# Antibody variants against Clostridial Veg protein

Target, Veg protein from Clostridia: MENMKTIASIKRNIQDHVGDKVTLKANGGRKKVLINNGIIESAHPSIFVVRLDSEDQRTVSYSYSDVLTKTVQLDFSL

Starting Fv, each chain numbered sequentially: VH: EVTLKESGPALVKPTQTLTLTCTFSGFSLATDGLGAGWIRQPPGKALEWLANIYQLDDKYYNPSLKNRLTISKDTSKNQVVLTMTNMDPVDTATYYCARLPRGAFMVWGQGTMVTVSS VL: DIQMTQSPSSLSASVGDRVTITCLASEDIDNYLAWYQQKPGKAPKLLIYAASTLQSGVPSRFSGSGSGTDYTLTISSLQPEDFATYYCQQKFDMSLTFGGGTKVEIK

Computed backbone of the complex, before any changes:
């Protein structure tokens, strides 16, 4: 996803990975970078949802523009 | 085991509309999150992507063919449908449907040959 | 559209040979590339996705490498069942494009 140029191509590629494991690299605020593992749970018109690999199994959502701006970076290589 | 099977006419006249159906077995379009698409191959030529459809009904088309293509799904019949308008002899090809796990066309149907001629 | 230039268009090789097929993308596709094998009269079969990740059930003699615009499929020791046509495909842009194919024939 790092060099993808359009929201549409980012969305389509995330849709291709619904149900797949993913590693997220995101800004956590306060100068922190958060690295989390999870599964792409769903891909909606403006956002996608990731179920985190944590004890509480919580979900987080990001916009496709968050990927475009590299506010969140996705790695599907696992 | 997931399998896909294309069905539709073997012969279409120029200007007619082609309708192709892809039927899934071992996989539910209603409940599973995986996408599906269509690819064609003219005899002796390279593969050409046509369209993709995803679980939440998002659709993507080859830009050079966008005005001629419609992709849809019928979850009650476990089918994906491609419609292509204004057929021409240059559209003669084998048409494949395929399923999209892992960011690639992983599972393909056997293909159906469509000939466009008078 | 991102154009995929695949080379060679055909090659002749013997069982046991090392075979190398290349794809050149017209712009950086950031490893959004797949390789397919197609035998006459059959549907394509996925070999490699994400440029280098081997699909389950594909023999380890197949490998993918490269980055940016330059990508390579390698068959380390050609087997009788590997005589086929090979295609690359980019998935970086909205217009998913395939290479022109490389036919691998018996020498």
């Amino acid at each position: 996803m790092e060099n993808m140029k359009t929201i549409a191509s980012i969305k389509r590629n995330i849709q291709d990975h619904v149900g797949d494991k993913v590693t997220l690299k995101a800004n956590g605020g306060r100068k922190k970078v958060l690295i989390n593992n999870g599964i792409i749970e769903s891909a909606h018109p403006s956002i996608f949802v990731v179920r985190l690999d944590s004890e509480d199994q919580r979900t987080v959502s990001y916009s496709y523009s968050d990927v475009l701006t590299k506010t969140v970076q996705l790695d599907f290589s696992l | 085991e997931v399998t896909l099977k294309e069905s539709g006419p073997a012969l279409v006249k120029p200007t007619q509309t082609l309708t192709l159906t892809c039927t899934f077995s071992g996989f539910s379009l209603a409940t599973d999150g995986l996408g599906a698409g269509w690819i064609r191959q003219p005899p002796g030529k390279a593969l050409e992507w046509l369209a993709n459809i995803y679980q939440l009904d998002d659709k993507y088309y080859n830009p050079s063919l966008k005005n001629r293509l419609t992709i849809s799904k019928d979850t009650s019949k476990n089918q994906v449908v491609l419609t292509m308008t204004n057929m021409d002899p240059v559209d003669t090809a084998t048409y494949y449907c395929a399923r999209l796990p892992r960011g690639a066309f992983m599972v393909w149907g056997q293909g159906t040959m469509v000939t466009v001629s008078s | 559209d991102i154009q995929m230039t695949q080379s060679p268009s055909s090659l002749s090789a013997s069982v046991g040979d090392r075979v190398t097929i290349t794809c050149l993308a017209s712009e950086d596709i950031d490893n959004y590339l797949a390789w397919y094998q197609q035998k006459p009269g059959k549907a394509p079969k996925l070999l490699i996705y994400a440029a280098s990740t081997l699909q389950s059930g594909v023999p380890s003699r197949f490998s993918g490498s490269g980055s940016g615009t330059d990508y390579t499929l390698t068959i380390s020791s050609l087997q009788p069942e590997d005589f086929a046509t090979y295609y690359c495909q980019q998935k970086f842009d909205m217009s998913l494009t395939f290479g022109g194919g490389t036919k691998v024939e018996i020498k």

All structures and the effect of every change were inferred by computation, not measured.

## CDR-H3 beside Asp16

The first mutant, H:p.Pro101Arg, replaced a proline that only grazed target Asp16 (H: and L: mark the binder's heavy and light chains; target residues have no prefix). It yielded a binder predicted to grip less firmly than the starting Fv, which remained the template, meaning the best design so far. No reliable binding pose emerged to explain the loss.

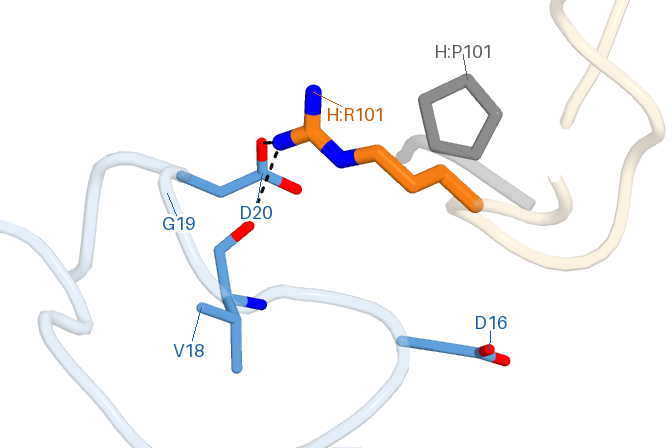
H:p.Pro101Arg, with the old side chain in gray, the new one in orange and target Asp16, Val18, Gly19 and Asp20 in blue. These views use one predicted model apiece and draw its polar contacts as dashes; the text goes by what most predictions agree on, which may be fewer bonds.

H:p.Pro101Ala put a small side chain at the same marginal contact with Asp16. Changed this way, the binder was expected to bind far less strongly. Its pose was uncertain, but since proline touched so little, its ring may have mattered for the shape of the loop in this template.

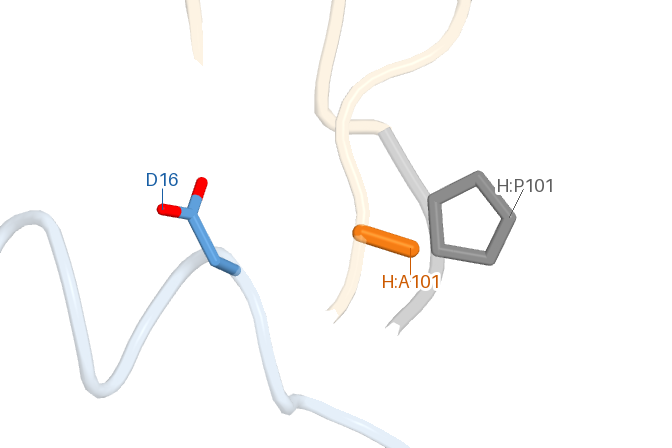
H:p.Pro101Ala laid onto the template's pose, beside target Asp16.

## The light chain at the target's N-terminus

L:p.Phe92Asp replaced a CDR-L3 ring that rested against Asn3 and Met4. The predicted effect on affinity was strongly detrimental. The complex could not be modelled with confidence; a short, charged side chain was probably a poor partner for the nonpolar Met4.

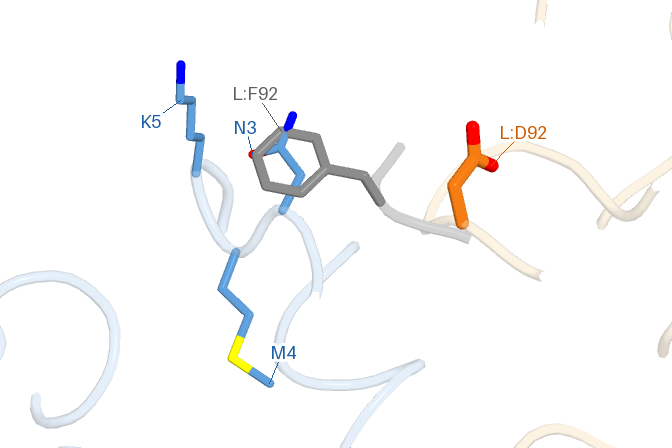
L:p.Phe92Asp with target Asn3, Met4 and Lys5.

L:p.Phe92Thr exchanged the ring against Asn3 and Met4 for a small, neutral, branched side chain. The resulting binder had a far weaker computed grip than the template. No dependable pose was found, but the result suggested that charge was not the only way to upset this position.

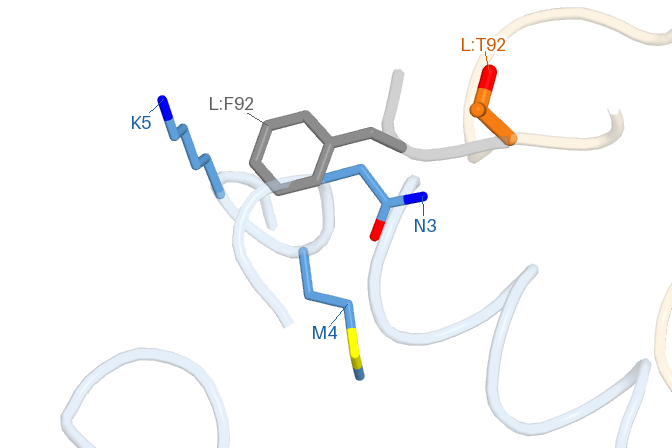
L:p.Phe92Thr with target Asn3, Met4 and Lys5.

L:p.Phe92Leu offered the same two target residues an aliphatic side chain. This mutant was predicted to bind less strongly, though the loss was smaller than with aspartate or threonine. Its placement was also unresolved. Leucine plausibly supplied some of the ring's hydrophobic bulk without its flat face.

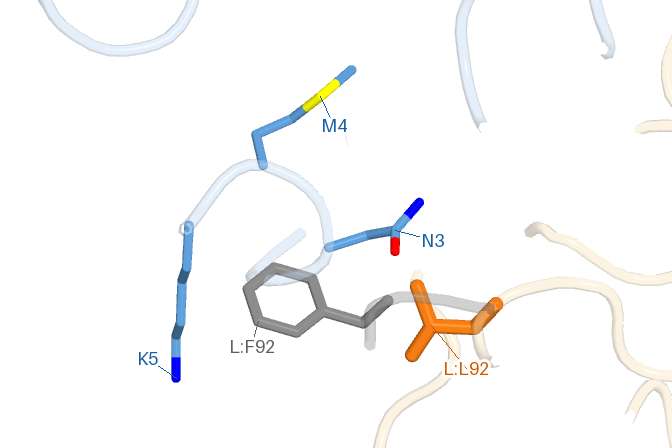
L:p.Phe92Leu with target Asn3, Met4 and Lys5.

L:p.Phe92Tyr added a hydroxyl to the ring that met Asn3 and Met4. The expected effect on affinity was severely detrimental, and the template kept L:Phe92. With no trustworthy pose the cause stayed open, though the site may have lacked room or a hydrogen-bond partner for the hydroxyl.

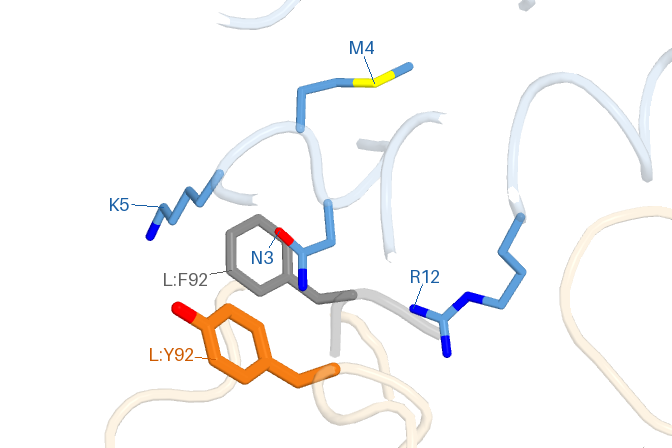
L:p.Phe92Tyr with target Asn3, Met4, Lys5 and Arg12.

In CDR-L1, L:p.Tyr32Glu replaced a tyrosine that hydrogen-bonded to the Met1 backbone and lay against Met1, Met4 and Asn13. It gave a binder modelled to grip about as firmly as the template, and was not carried forward. The glutamate hydrogen-bonded to Asn13 and His17, while the salt bridge between L:Glu27 and Lys5 disappeared. The new polar contacts may have roughly offset what was lost.

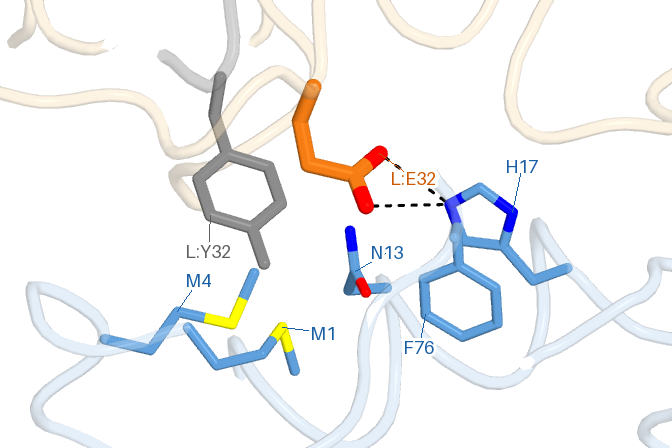
L:p.Tyr32Glu with target Met1, Met4, Asn13, His17 and Phe76.

## CDR-H2 and CDR-L3 around Arg12

H:p.Tyr54Gln altered a CDR-H2 residue that leaned on Arg12, Gln15 and Asp16 in the target's helix and hydrogen-bonded to Asp16. With this change, the binder was predicted to bind far less strongly. New contacts could not be assigned reliably. Glutamine can still form hydrogen bonds, so the ring's shape and reach may have been what was missing.

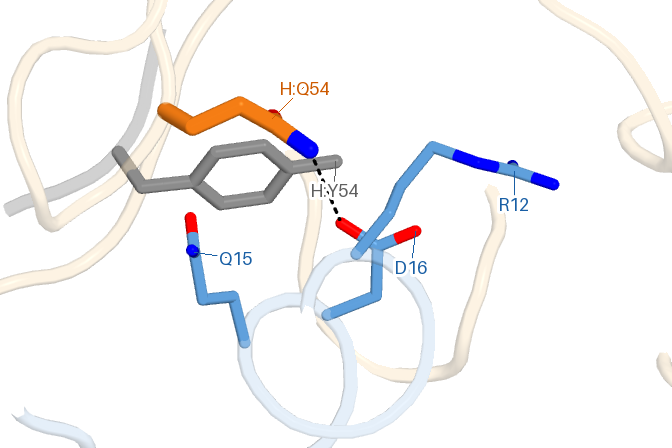
H:p.Tyr54Gln with target Arg12, Gln15 and Asp16.

L:p.Met94Leu replaced a CDR-L3 methionine that sat against Ala8 and Ser9. It yielded a binder expected to grip more firmly, and this became the template. Leucine kept both contacts and also reached Arg12, perhaps because its branched, less flexible side chain fitted the helix more snugly. CDR-H2 contacts shifted too: the backbones of H:Gln55 and H:Leu56 hydrogen-bonded to Gln15, and H:Leu56 took over packing against that residue from H:Tyr54 and H:Asp58. H:Tyr54 also lost its hydrogen bond to Asp16.

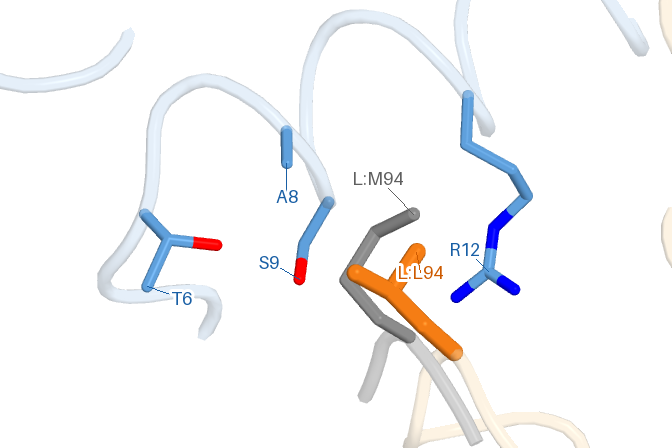
L:p.Met94Leu with target Thr6, Ala8, Ser9 and Arg12.

## The heavy chain from Arg12 to Asp20

H:p.Pro101Arg was next made in the template carrying L:Leu94, where the proline still only brushed Asp16. Essentially no effect on affinity was expected, and the proline stayed. The arginine hydrogen-bonded to the Val18 backbone and formed a salt bridge with Asp20, and H:Tyr54 regained contact with Gln15. Light-chain losses may have cancelled these gains: L:Asp30 no longer packed against Asn3, and L:Tyr32 lost its hydrogen bond to Met1 and its contact with Met4.

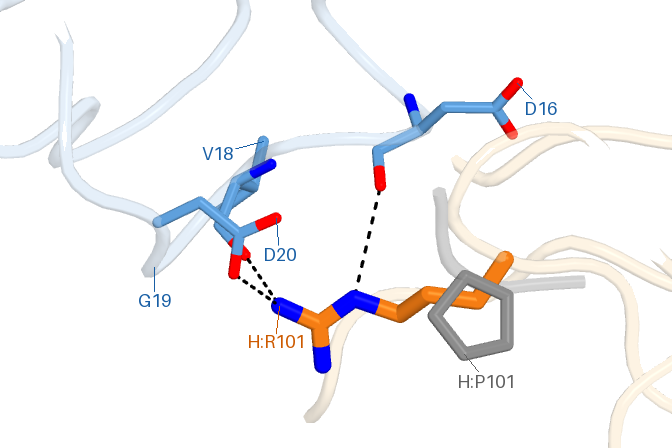
H:p.Pro101Arg with target Asp16, Val18, Gly19 and Asp20.

H:p.Tyr54Phe removed the hydroxyl from a tyrosine that, in this template, rested only on Arg12. The mutant was computed to bind far less strongly and had no convincing pose. The contacts did not explain this, since the hydroxyl was no longer bonded to the target. Together with the glutamine mutant, it suggested that both ring and hydroxyl mattered.

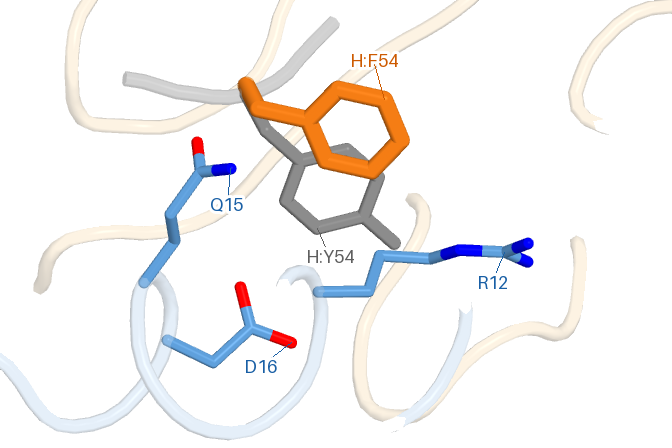
H:p.Tyr54Phe with target Arg12, Gln15 and Asp16.

In CDR-H3, H:p.Leu100Thr replaced a leucine that scarcely reached Asp16. The predicted effect on affinity was beneficial, and the mutant became the template. Threonine hydrogen-bonded to Asp16, and a small hydroxyl-bearing side chain probably suited that carboxylate better than a hydrocarbon did. The gain came despite the loss of the H:Asp58 salt bridge with Lys11 and the L:Lys91 hydrogen bond to Asn13.

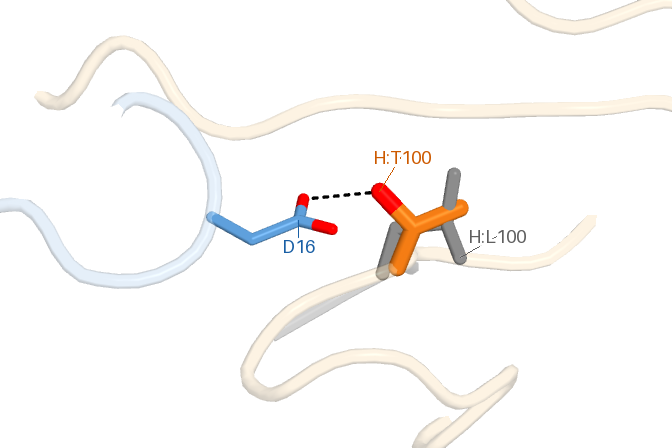
H:p.Leu100Thr with target Asp16.

H:p.Arg102Gly removed the side chain of a residue that lay against His17, formed a salt bridge with Asp20 and shared a backbone-to-backbone hydrogen bond with Asp16. It produced a binder with a far weaker predicted grip than the template. No pose could be trusted. Losing the charge pair and the packing probably contributed, and glycine may also have loosened the loop.

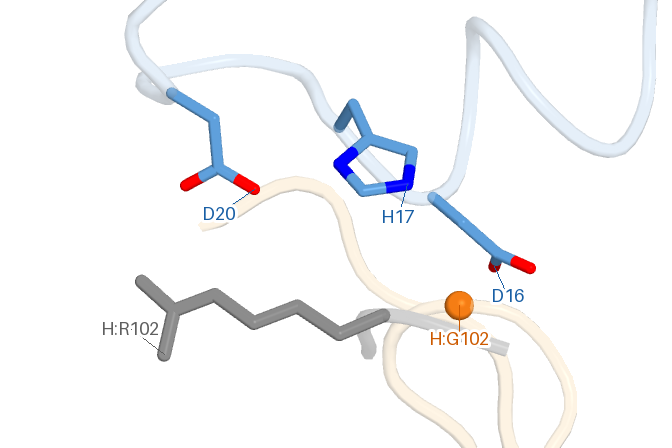
H:p.Arg102Gly with target Asp16, His17 and Asp20.

H:p.Arg102Met placed a long, uncharged side chain where the arginine met Asp16, His17 and Asp20. This binder was also expected to bind far less strongly, so H:Arg102 stayed. Its pose was uncertain, but length alone seemed insufficient, which pointed to the charged guanidinium group and its pairing with Asp20.

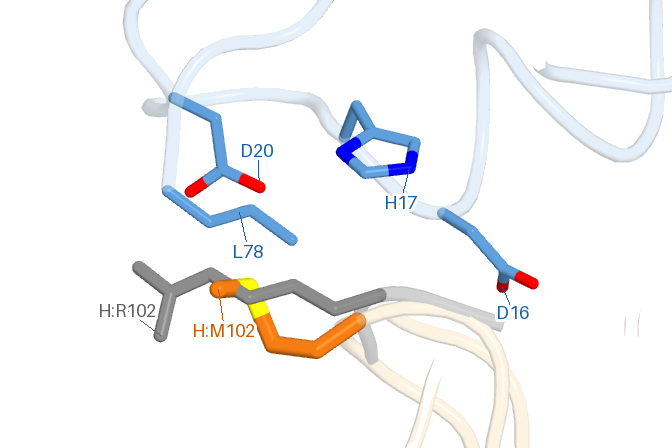
H:p.Arg102Met with target Asp16, His17, Asp20 and Leu78.

H:p.Pro101Arg was then made in the template carrying both L:Leu94 and H:Thr100, again replacing a glancing contact with Asp16. The computed effect on affinity was beneficial, and the change was kept. The arginine again hydrogen-bonded to the Val18 backbone and paired with Asp20. This time the H:Gly103 backbone gained a hydrogen bond to Asp16, and no contacts were lost elsewhere. The neighbouring threonine may have let the loop accommodate arginine without disturbing the light chain's contacts.

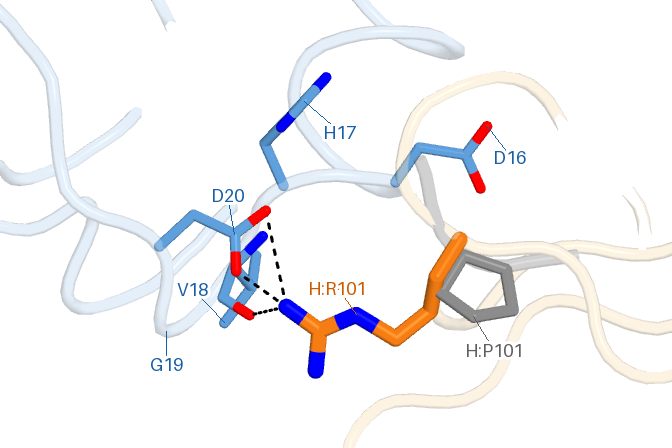
H:p.Pro101Arg with target Asp16, His17, Val18, Gly19 and Asp20.

## The whole interface

The best design carried H:p.Leu100Thr/H:p.Pro101Arg/L:p.Met94Leu. It was predicted to bind far more strongly than the starting Fv, and its interface was modelled with confidence.

Its sequence: VH: EVTLKESGPALVKPTQTLTLTCTFSGFSLATDGLGAGWIRQPPGKALEWLANIYQLDDKYYNPSLKNRLTISKDTSKNQVVLTMTNMDPVDTATYYCARTRRGAFMVWGQGTMVTVSS VL: DIQMTQSPSSLSASVGDRVTITCLASEDIDNYLAWYQQKPGKAPKLLIYAASTLQSGVPSRFSGSGSGTDYTLTISSLQPEDFATYYCQQKFDLSLTFGGGTKVEIK

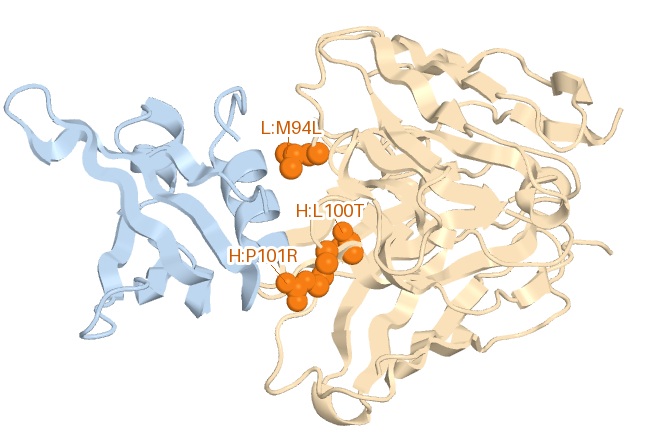
The final complex, with the target in pale blue, the binder in pale orange and the side chains that differ from the start as orange spheres.

At the acidic patch formed by Asp16 and Asp20, the predictions favored hydrogen-bond donors and positive charge: H:Thr100 facing Asp16, and H:Arg101 and H:Arg102 facing Asp20. H:Arg101 depended on its surroundings, being unfavorable in the starting Fv, neutral with L:Leu94 and favorable once H:Thr100 was also present.

Along the helix and N-terminus, they favored particular packing shapes: branched, hydrophobic L:Leu94 against Ala8, Ser9 and Arg12, the complete phenol of H:Tyr54 against Arg12, and the plain aromatic ring of L:Phe92 against Asn3 and Met4. H:Leu56 and L:Lys91 also made broad contacts but were never varied, while L:Tyr32 tolerated glutamate.

The predictions argued against glycine or methionine in place of H:Arg102, alanine in place of H:Pro101, removing either the ring or the hydroxyl of H:Tyr54, and making L:Phe92 smaller or more polar.